Designing a minibinder against precorrin-3B methylase

A tryptophan on a helix near the end of the chain is the landmark of this site on precorrin-3B methylase from Metasolibacillus. The sequence used may be just one domain of the enzyme. All structures here are computed, and every verdict on binding comes from a prediction about the interface, not from a measurement.

Target: MNQVQKMFTTMPTKTFATLKEQGDYTCLSVAPGIVNKHFTAQQLLTIAQLAGETGAIKYSAAHRLLVSVETARVEEVTAAFQEVDLYIYPAGNVATFKWCDFCDGEKLHAKDLAEQLFTEVEGLATKYRLRIGFNACASACYNAVYDDIALVYYQEQVDIWVGAVPMGRHAKPGKLVAKKVPAQDITGLLIALLNFYNTNAKDNEEFYKFAKRQQFFQEWLEQYRGNAI

Starting binder: GKPLSPESLKKVKELIEEAQEVIKSGSPDAKEKVKELIEEIVEEVKKSGGYTKKQFNYVMLALLKLGDRQKGISPRYVLDLVNSIQN

Modelled complex:
Amino acid sequence: MNQVQKMFTTMPTKTFATLKEQGDYTCLSVAPGIVNKHFTAQQLLTIAQLAGETGAIKYSAAHRLLVSVETARVEEVTAAFQEVDLYIYPAGNVATFKWCDFCDGEKLHAKDLAEQLFTEVEGLATKYRLRIGFNACASACYNAVYDDIALVYYQEQVDIWVGAVPMGRHAKPGKLVAKKVPAQDITGLLIALLNFYNTNAKDNEEFYKFAKRQQFFQEWLEQYRGNAI
Amino acid sequence: GKPLSPESLKKVKELIEEAQEVIKSGSPDAKEKVKELIEEIVEEVKKSGGYTKKQFNYVMLALLKLGDRQKGISPRYVLDLVNSIQN
Repeated sequence: MNQVQKMFTTMPTKTFATLKEQGDYTCLSVAPGIVNKHFTAQQLLTIAQLAGETGAIKYSAAHRLLVSVETARVEEVTAAFQEVDLYIYPAGNVATFKWCDFCDGEKLHAKDLAEQLFTEVEGLATKYRLRIGFNACASACYNAVYDDIALVYYQEQVDIWVGAVPMGRHAKPGKLVAKKVPAQDITGLLIALLNFYNTNAKDNEEFYKFAKRQQFFQEWLEQYRGNAI
Repeated sequence: GKPLSPESLKKVKELIEEAQEVIKSGSPDAKEKVKELIEEIVEEVKKSGGYTKKQFNYVMLALLKLGDRQKGISPRYVLDLVNSIQN
């Protein structure tokens, strides 16, 4: 069997599904940093050692590694990952904030805004898991049109996209709902949006369904922009 | 809900305009003055005894915008103040 044929016929013997059959396992979502996208060798070694023969590691479409370990070991694994500066995403019905890496740190003009937004929203409880993405330029390298709420920065202004379904048979990009929001105003507007979602959504209502049935963005934008009162 | 009285609405709008002028001035005490004005606006809405959902959203957006435009004011602090109106 040649190497290409071998790649197509070899399946993993240890998967997240098979581990759940064997015991109580927890999946950690791990990245090389909050902004940084480059794993160090030590980070990967640590992940491999702590997953070991009893766990599993999976590359995710969400730009992170999924690491499944026995639930009893989660505190140990978490501490070891933090020791090597791995970032562990919060789990459950929470907001998570994904950033571009500012072209490997070379385009830092919007980094302070992104840090403020992360500080305000990461881990915040929400009615359903909610992905927020920040892209510091129009290239939108981190899939802006496929986040629940996507922010695309350009020249001290932010465009807002909402309501994407990133995968599955209903997959579709988000819709552009606001253009040229002054960057200095985006944190408050985002916080207001999250509060409105949490106050008015049904329990476990996915954000795209809420956004579809609520046509509030134009009224909000008009009120916000015309707010000379 | 019962709308804000015309008198309370006028006072809210005047306080917002005052806060905007303080921000534009850039004075060294602008942060504290803007915080005090935000708190005063929240108290005026609470004392009125009524507001519509549209008026509440207006106050929410206006105060969060003021907090964004004045360095050093936490968006969560402003949000908590505005949400206290609904208690």

The binder has 87 residues, so any higher number belongs to the target, including that tryptophan, W220. The binder meets the site mainly with its third and fourth helices. Each variant is made from, and compared with, the best design so far, called the parent.

1. In the starting binder, R69 on helix 3 lies against the target's Q184 and forms a salt bridge with D185. N83 on helix 4 hydrogen-bonds to N195, and E17 on helix 1 has no lasting contact. Is E17P+R69L+N83S predicted to gain or lose affinity? It loses heavily, and the model cannot place it reliably. Leucine cannot form the salt bridge, serine has less reach than asparagine, and proline may disrupt the helix, so any of the three could be responsible.

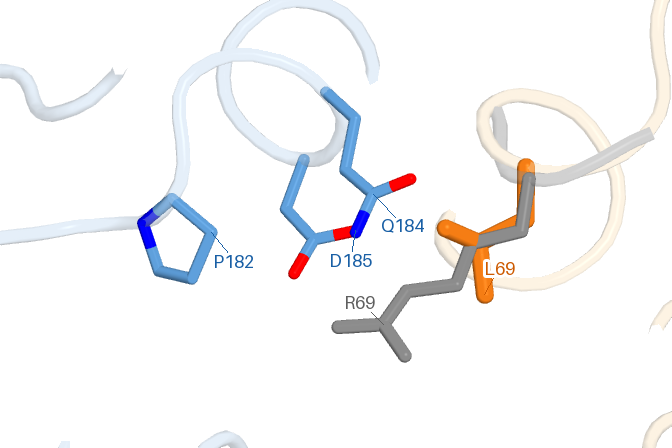
R69L near the target's Q184 and D185, overlaid on the parent's pose, with the old side chain gray, the new one orange and target residues blue. Here and below, any dashes link polar atoms that lie close in one sampled model; a bond that most other predictions lack is treated as absent in the text.

2. D68 on helix 3 touches D185 and T187 and hydrogen-bonds to the backbone of G188, although it shares D185's negative charge. N83 bonds to N195, while Q20 on helix 1 makes no regular contact. Does Q20H+D68Q+N83T push predicted affinity up or down? Far down, with no dependable binding arrangement. Glutamine removes the charge repulsion but may be too long so near the target's backbone. The other two mutations could equally be at fault.

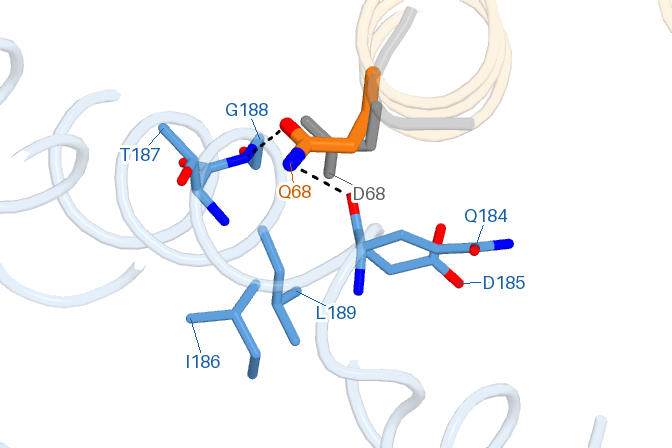
D68Q beside the target's D185, T187 and G188.

3. L61 on helix 3 rests on W220, and R69 pairs with D185. What is L61I+R69N likely to do to binding? It is expected to diminish it greatly, and the binder's position becomes uncertain. Isoleucine branches closer to the backbone and may fit the tryptophan less well, while asparagine lacks arginine's length and charge. The two effects cannot be separated.

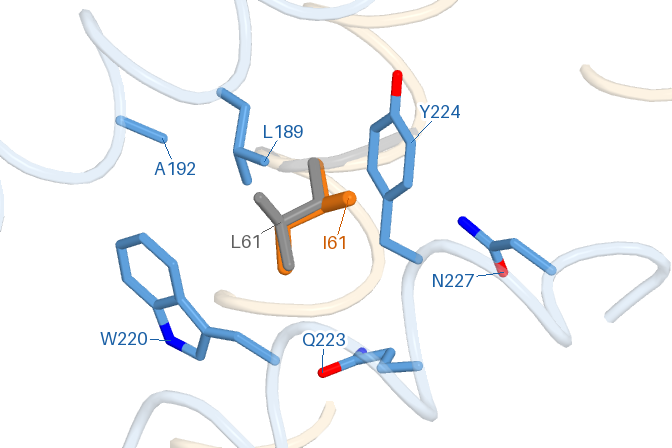
L61I near the target's W220 and Y224, superimposed on the parent's pose.

4. L79 on helix 4 sits against I191 and N195. Does L79Q gain or lose affinity in the model? It loses a great deal, and no convincing complex emerges. This mutation stands alone, so position 79 clearly matters. A polar amide is probably a poor partner for the hydrocarbon side chain of I191.

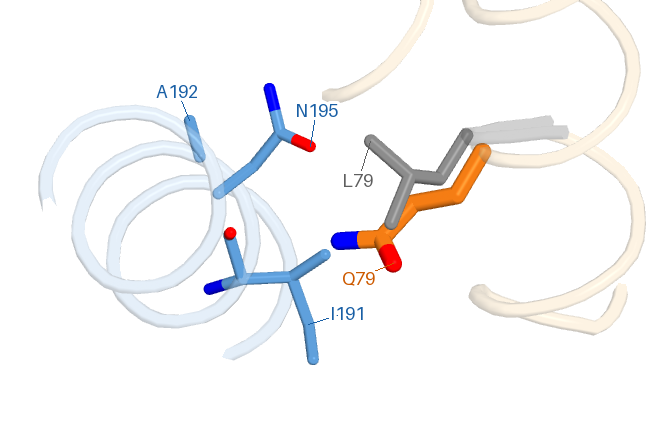
L79Q facing the target's I191, A192 and N195, shown on the parent's pose.

5. L61 touches W220. One helical turn along, K65 lies against D185 and Y224 and hydrogen-bonds to the backbone of Y224. Does L61F+K65R move computed affinity up or down? Up, and this variant becomes the parent. F61 keeps W220 and also reaches Q223 and Y224, while R65 retains the D185 contact and the backbone bond. The broader ring plausibly covers this aromatic patch better, though arginine may share the credit.

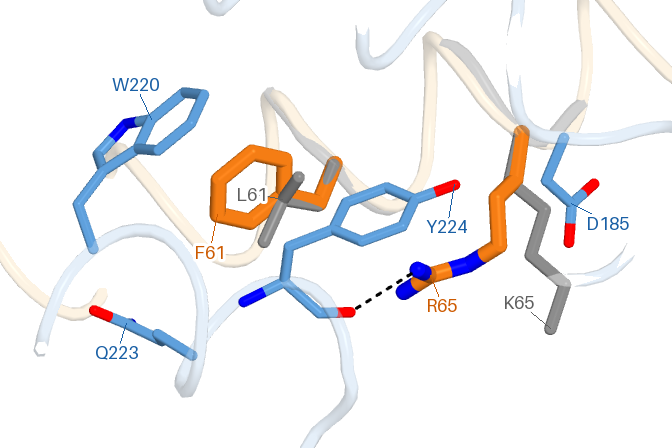
L61F+K65R with the target's D185, W220, Q223 and Y224, the old binder overlaid on the new pose.

6. F61 now spans W220, Q223 and Y224. What is F61Y likely to do to binding? The prediction is a sharp decline, with no trustworthy placement of the binder. The only addition is a hydroxyl, which suggests that the tip of the ring has either no spare room or no suitable hydrogen-bond partner.

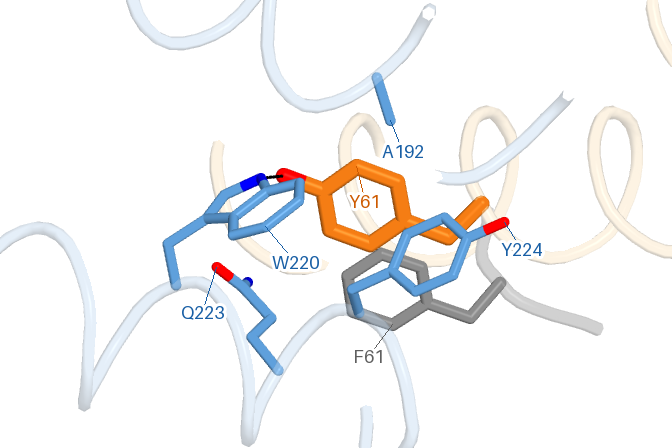
F61Y among the target's A192, W220, Q223 and Y224.

7. D68 sits by D185 and bonds to the backbone of G188, R69 engages Q184 and D185, and L79 meets I191 and N195. Is D68S+R69K+L79V predicted to gain or lose affinity? It loses badly. V79 keeps both neighbours, but S68 only grazes Q184 and D185, and K69 holds no lasting contact. The binder's M60 also leaves W220 and R65 stops resting on D185. New contacts from S74 to E120 and R76 to L124 do not compensate. Weaker anchoring around D185 is a plausible cause, but no single mutation can be blamed.

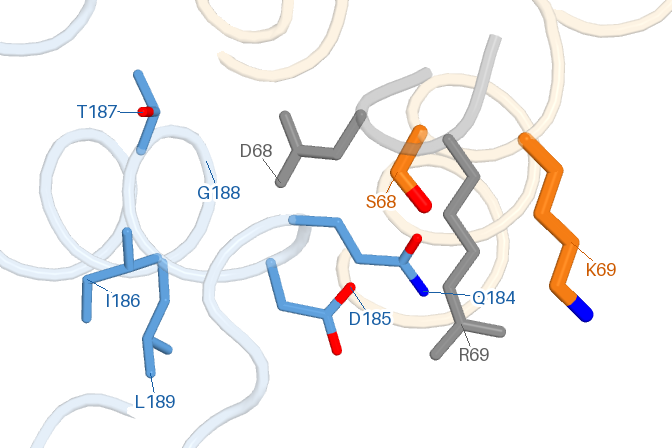
D68S+R69K beside the target's Q184, D185 and G188.

8. S74, in the loop before helix 4, just brushes E120. Does S74H send modelled affinity up or down? Steeply down. Histidine makes no more of E120 than serine does, and R65 no longer leans on D185. The contacts do little to explain so large a drop, though a bulky ring may disturb the loop.

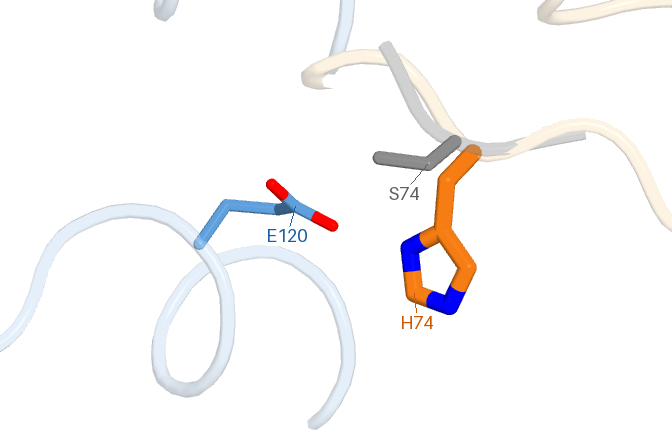
S74H next to the target's E120.

9. K35 on helix 2 has no regular contact with the target. What is K35L likely to do to binding? It is predicted to enhance it, and the mutation is carried forward. L35 is also away from the target, and P75 even gives up a contact with T187, so the interface does not explain the gain. Leucine might steady the binder's own fold.

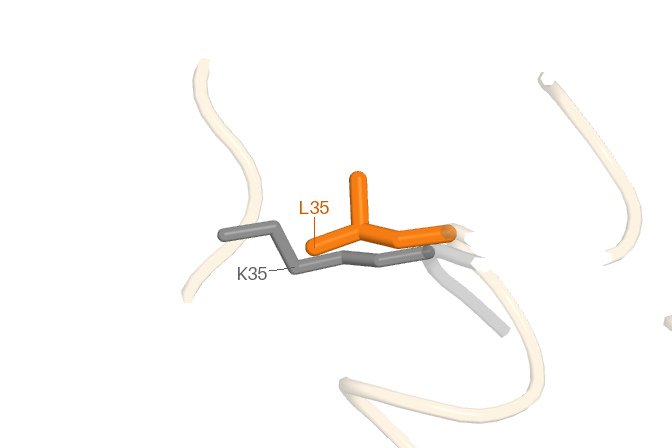
K35L, with no target residue close enough to be drawn.

10. F61 covers W220, Q223 and Y224, L64 on helix 3 lies over G188, and D80 on helix 4 has no fixed partner. Does F61V+L64F+D80R gain or lose predicted affinity? It suffers a large loss, and the model finds no reliable fit. Valine probably leaves the aromatic patch underfilled, while phenylalanine may be too bulky where helix 3 passes over the glycine. The charge reversal at 80 could also contribute.

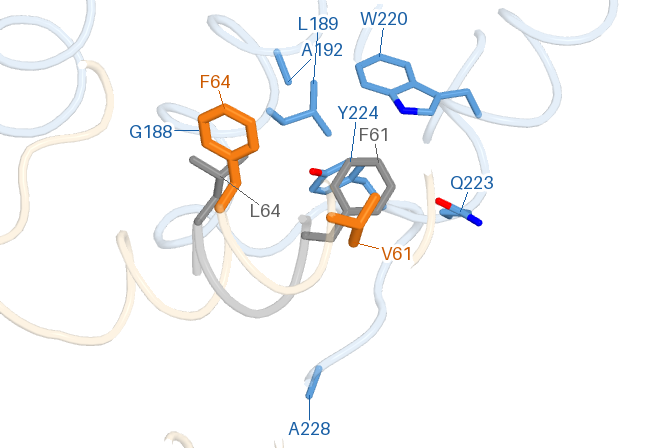
F61V+L64F against the target's G188, A192, W220 and Y224.

11. M60 on helix 3 touches A192 and W220. Does M60E push expected affinity up or down? A long way down. E60 only skims A192, N195 and W220. The binder's Y58 picks up N227, but P75 loses I191 and R76 loses a salt bridge with E120. A carboxylate is probably costly beside this largely nonpolar surface, and the disturbance seems to spread to helix 4.

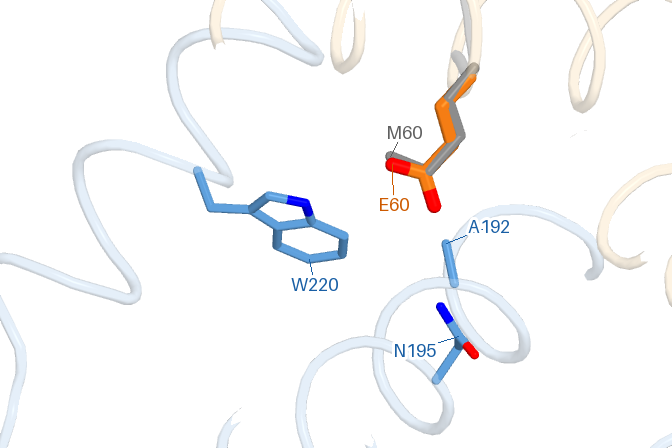
M60E near the target's A192, N195 and W220.

12. R65 lies against D185 and Y224 and bonds to the latter's backbone, R69 engages Q184 and D185, and D80 has no steady partner. What is R65W+R69K+D80K likely to do to binding? It is expected to weaken it severely, leaving the binding arrangement unresolved. Tryptophan replaces a flexible, charged side chain with a rigid ring, and lysine offers fewer hydrogen bonds than arginine. Both changes may loosen the hold on D185, though neither is tested apart from D80K.

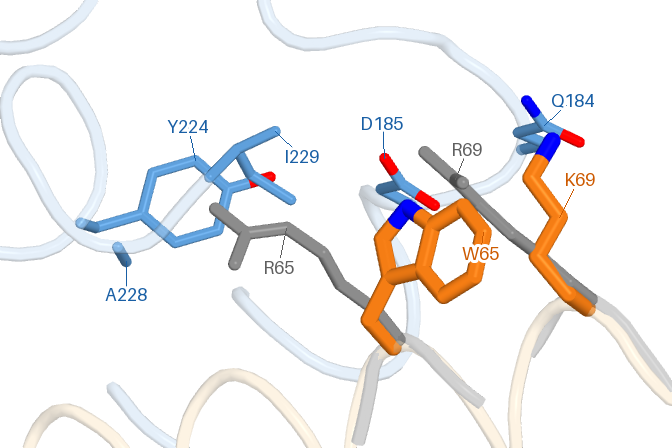
R65W+R69K near the target's Q184, D185 and Y224, placed on the parent's pose.

13. R69 supplies a salt bridge to D185, and L79 contacts I191 and N195. Is R69I+L79M computed to gain or lose affinity? It loses by a wide margin. M79 keeps both contacts, but I69 has no stable partner and the binder shifts. R65 forms a salt bridge with D185 while losing its bond to the Y224 backbone, L64 reaches A192, and R76 leaves I191. Losing R69 looks the likelier cause, although methionine is not cleared.

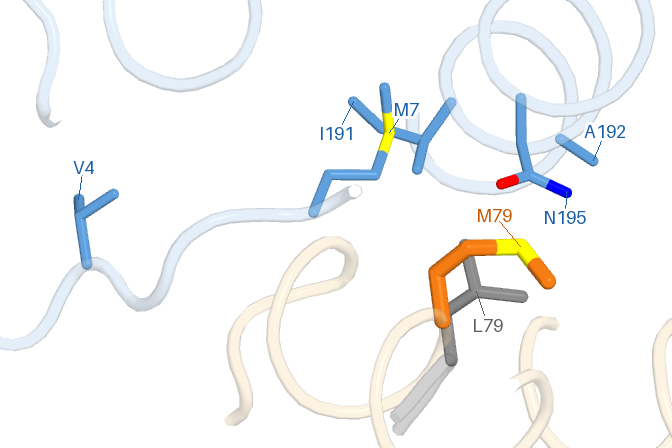
L79M beside the target's I191, A192 and N195.

14. S74 brushes E120, P75 at the start of helix 4 rests on E120 and I191, and Q86 has no regular contact. Does S74N+P75H+Q86N move predicted affinity up or down? Down. H75 hydrogen-bonds to E120 and touches T187 and I191, while N74 still only grazes E120 and N86 stays free. The binder shifts, gaining contacts with Q223, N227 and A192 through K54, Y58 and F61, but M60 leaves A192 and W220, and L64 leaves G188. The new hydrogen bonds apparently do not make up for the altered seating of helix 3.

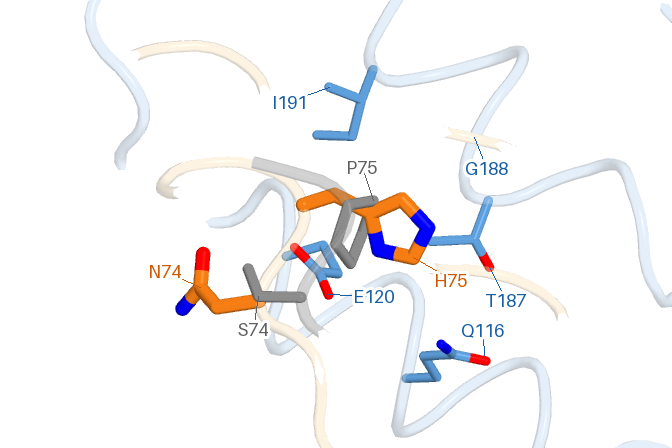
S74N+P75H with the target's E120, T187 and I191.

15. N57 on helix 3 touches and hydrogen-bonds to Q223. D68 lies against T187 and the like-charged D185 and bonds to the G188 backbone, while L4 in the opening loop has no lasting contact. What is L4M+N57Q+D68S likely to do to binding? It is predicted to enhance it, giving a new parent. Q57 keeps the Q223 bond, M4 stays free, and S68 touches D185 and bonds to the backbones of both Q184 and G188. F61 and L64 reach A192 and Y58 meets N227, although M60 leaves A192 and W220, and R65 lies less closely against D185. A small, neutral hydroxyl plausibly keeps the backbone bonding without the repulsion. D68S also appears in variant 7, with a very different result, so the accompanying mutations matter and serine cannot take sole credit.

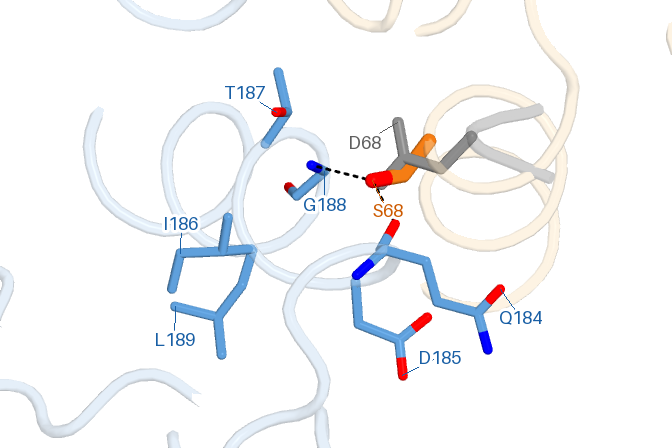
D68S beside the target's Q184, D185 and G188.

16. Y58 on helix 3 lies along the target's tail at N227, A228 and I229. R65 now forms a salt bridge with D185, touches Y224 and bonds to the backbones of Y224 and R225, while S68 bonds to those of Q184 and G188. Does Y58W+R65Y+S68K gain or lose affinity in the model? It loses heavily, and no credible complex is found. All three positions are in use: tyrosine cannot keep the salt bridge, lysine may crowd the backbone, and tryptophan may fit the tail differently.

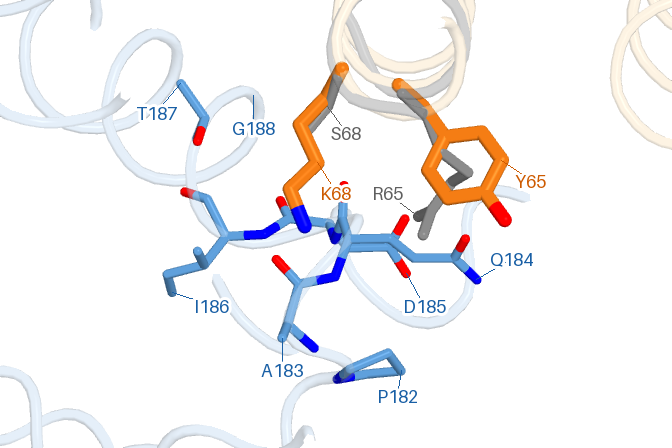
R65Y+S68K near the target's Q184, D185 and G188, overlaid on the parent's pose.

17. A62 on helix 3 lightly touches N227, and R65 links D185 to the backbones of Y224 and R225. Does A62L+R65M push predicted affinity up or down? Sharply down. L62 reaches I229, but the binder's L9 and Y58 lose that residue, and F61 leaves A192. M65 touches D185, G188, L189 and Y224 without any of arginine's polar bonds. Nonpolar contact seems a poor substitute here, although L62 may also be displacing the tail.

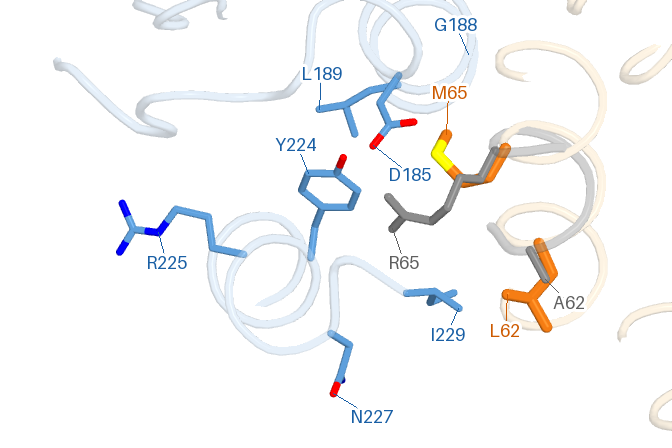
A62L+R65M among the target's D185, Y224, R225 and I229.

The best design overall is variant 15, which carries L4M+K35L+N57Q+L61F+K65R+D68S. Its predicted binding is far better than the starting binder's, and its interface is modelled with confidence.

Final binder: GKPMSPESLKKVKELIEEAQEVIKSGSPDAKEKVLELIEEIVEEVKKSGGYTKKQFQYVMFALLRLGSRQKGISPRYVLDLVNSIQN

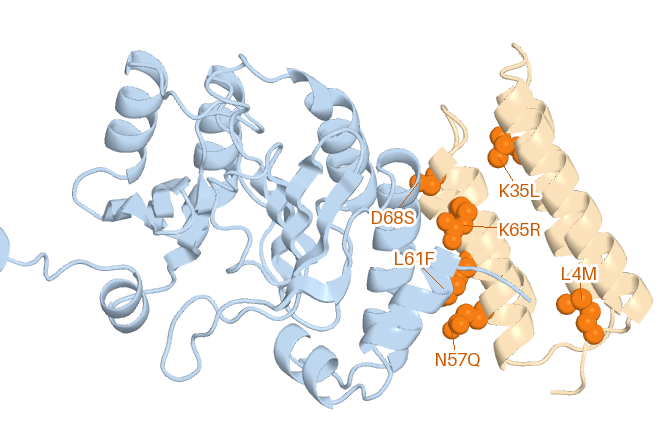
The final complex, with the target pale blue, the binder pale orange and side chains that differ from the start as orange spheres.

Against this target, the predictions favor a binder whose helix 3 joins a nonpolar patch to an acidic one. Phenylalanine at 61 covers the target's A192, W220, Q223 and Y224, and leucine at 64 lies over G188 and A192. Arginines at 65 and 69 both pair with D185, with R65 also bonding to the backbones of Y224 and R225. With those arginines in place, a small neutral serine at 68 suits the backbone at Q184 and G188.

On helix 4, the predictions favor a nonpolar leucine at 79 against I191, with the binder's S74, P75 and R76 gathered around E120. At the other edge, Q57 bonds to Q223, while Y58, L9 and K13 hold the tail at I229. Away from the interface, leucine is preferred to lysine at 35.

The clearest things to avoid, each a large predicted loss on its own, are glutamate at 60, tyrosine at 61, histidine at 74 and glutamine at 79. Every variant that replaces R65 or R69 also fares much worse, though always alongside other mutations, so the predictions favor keeping both.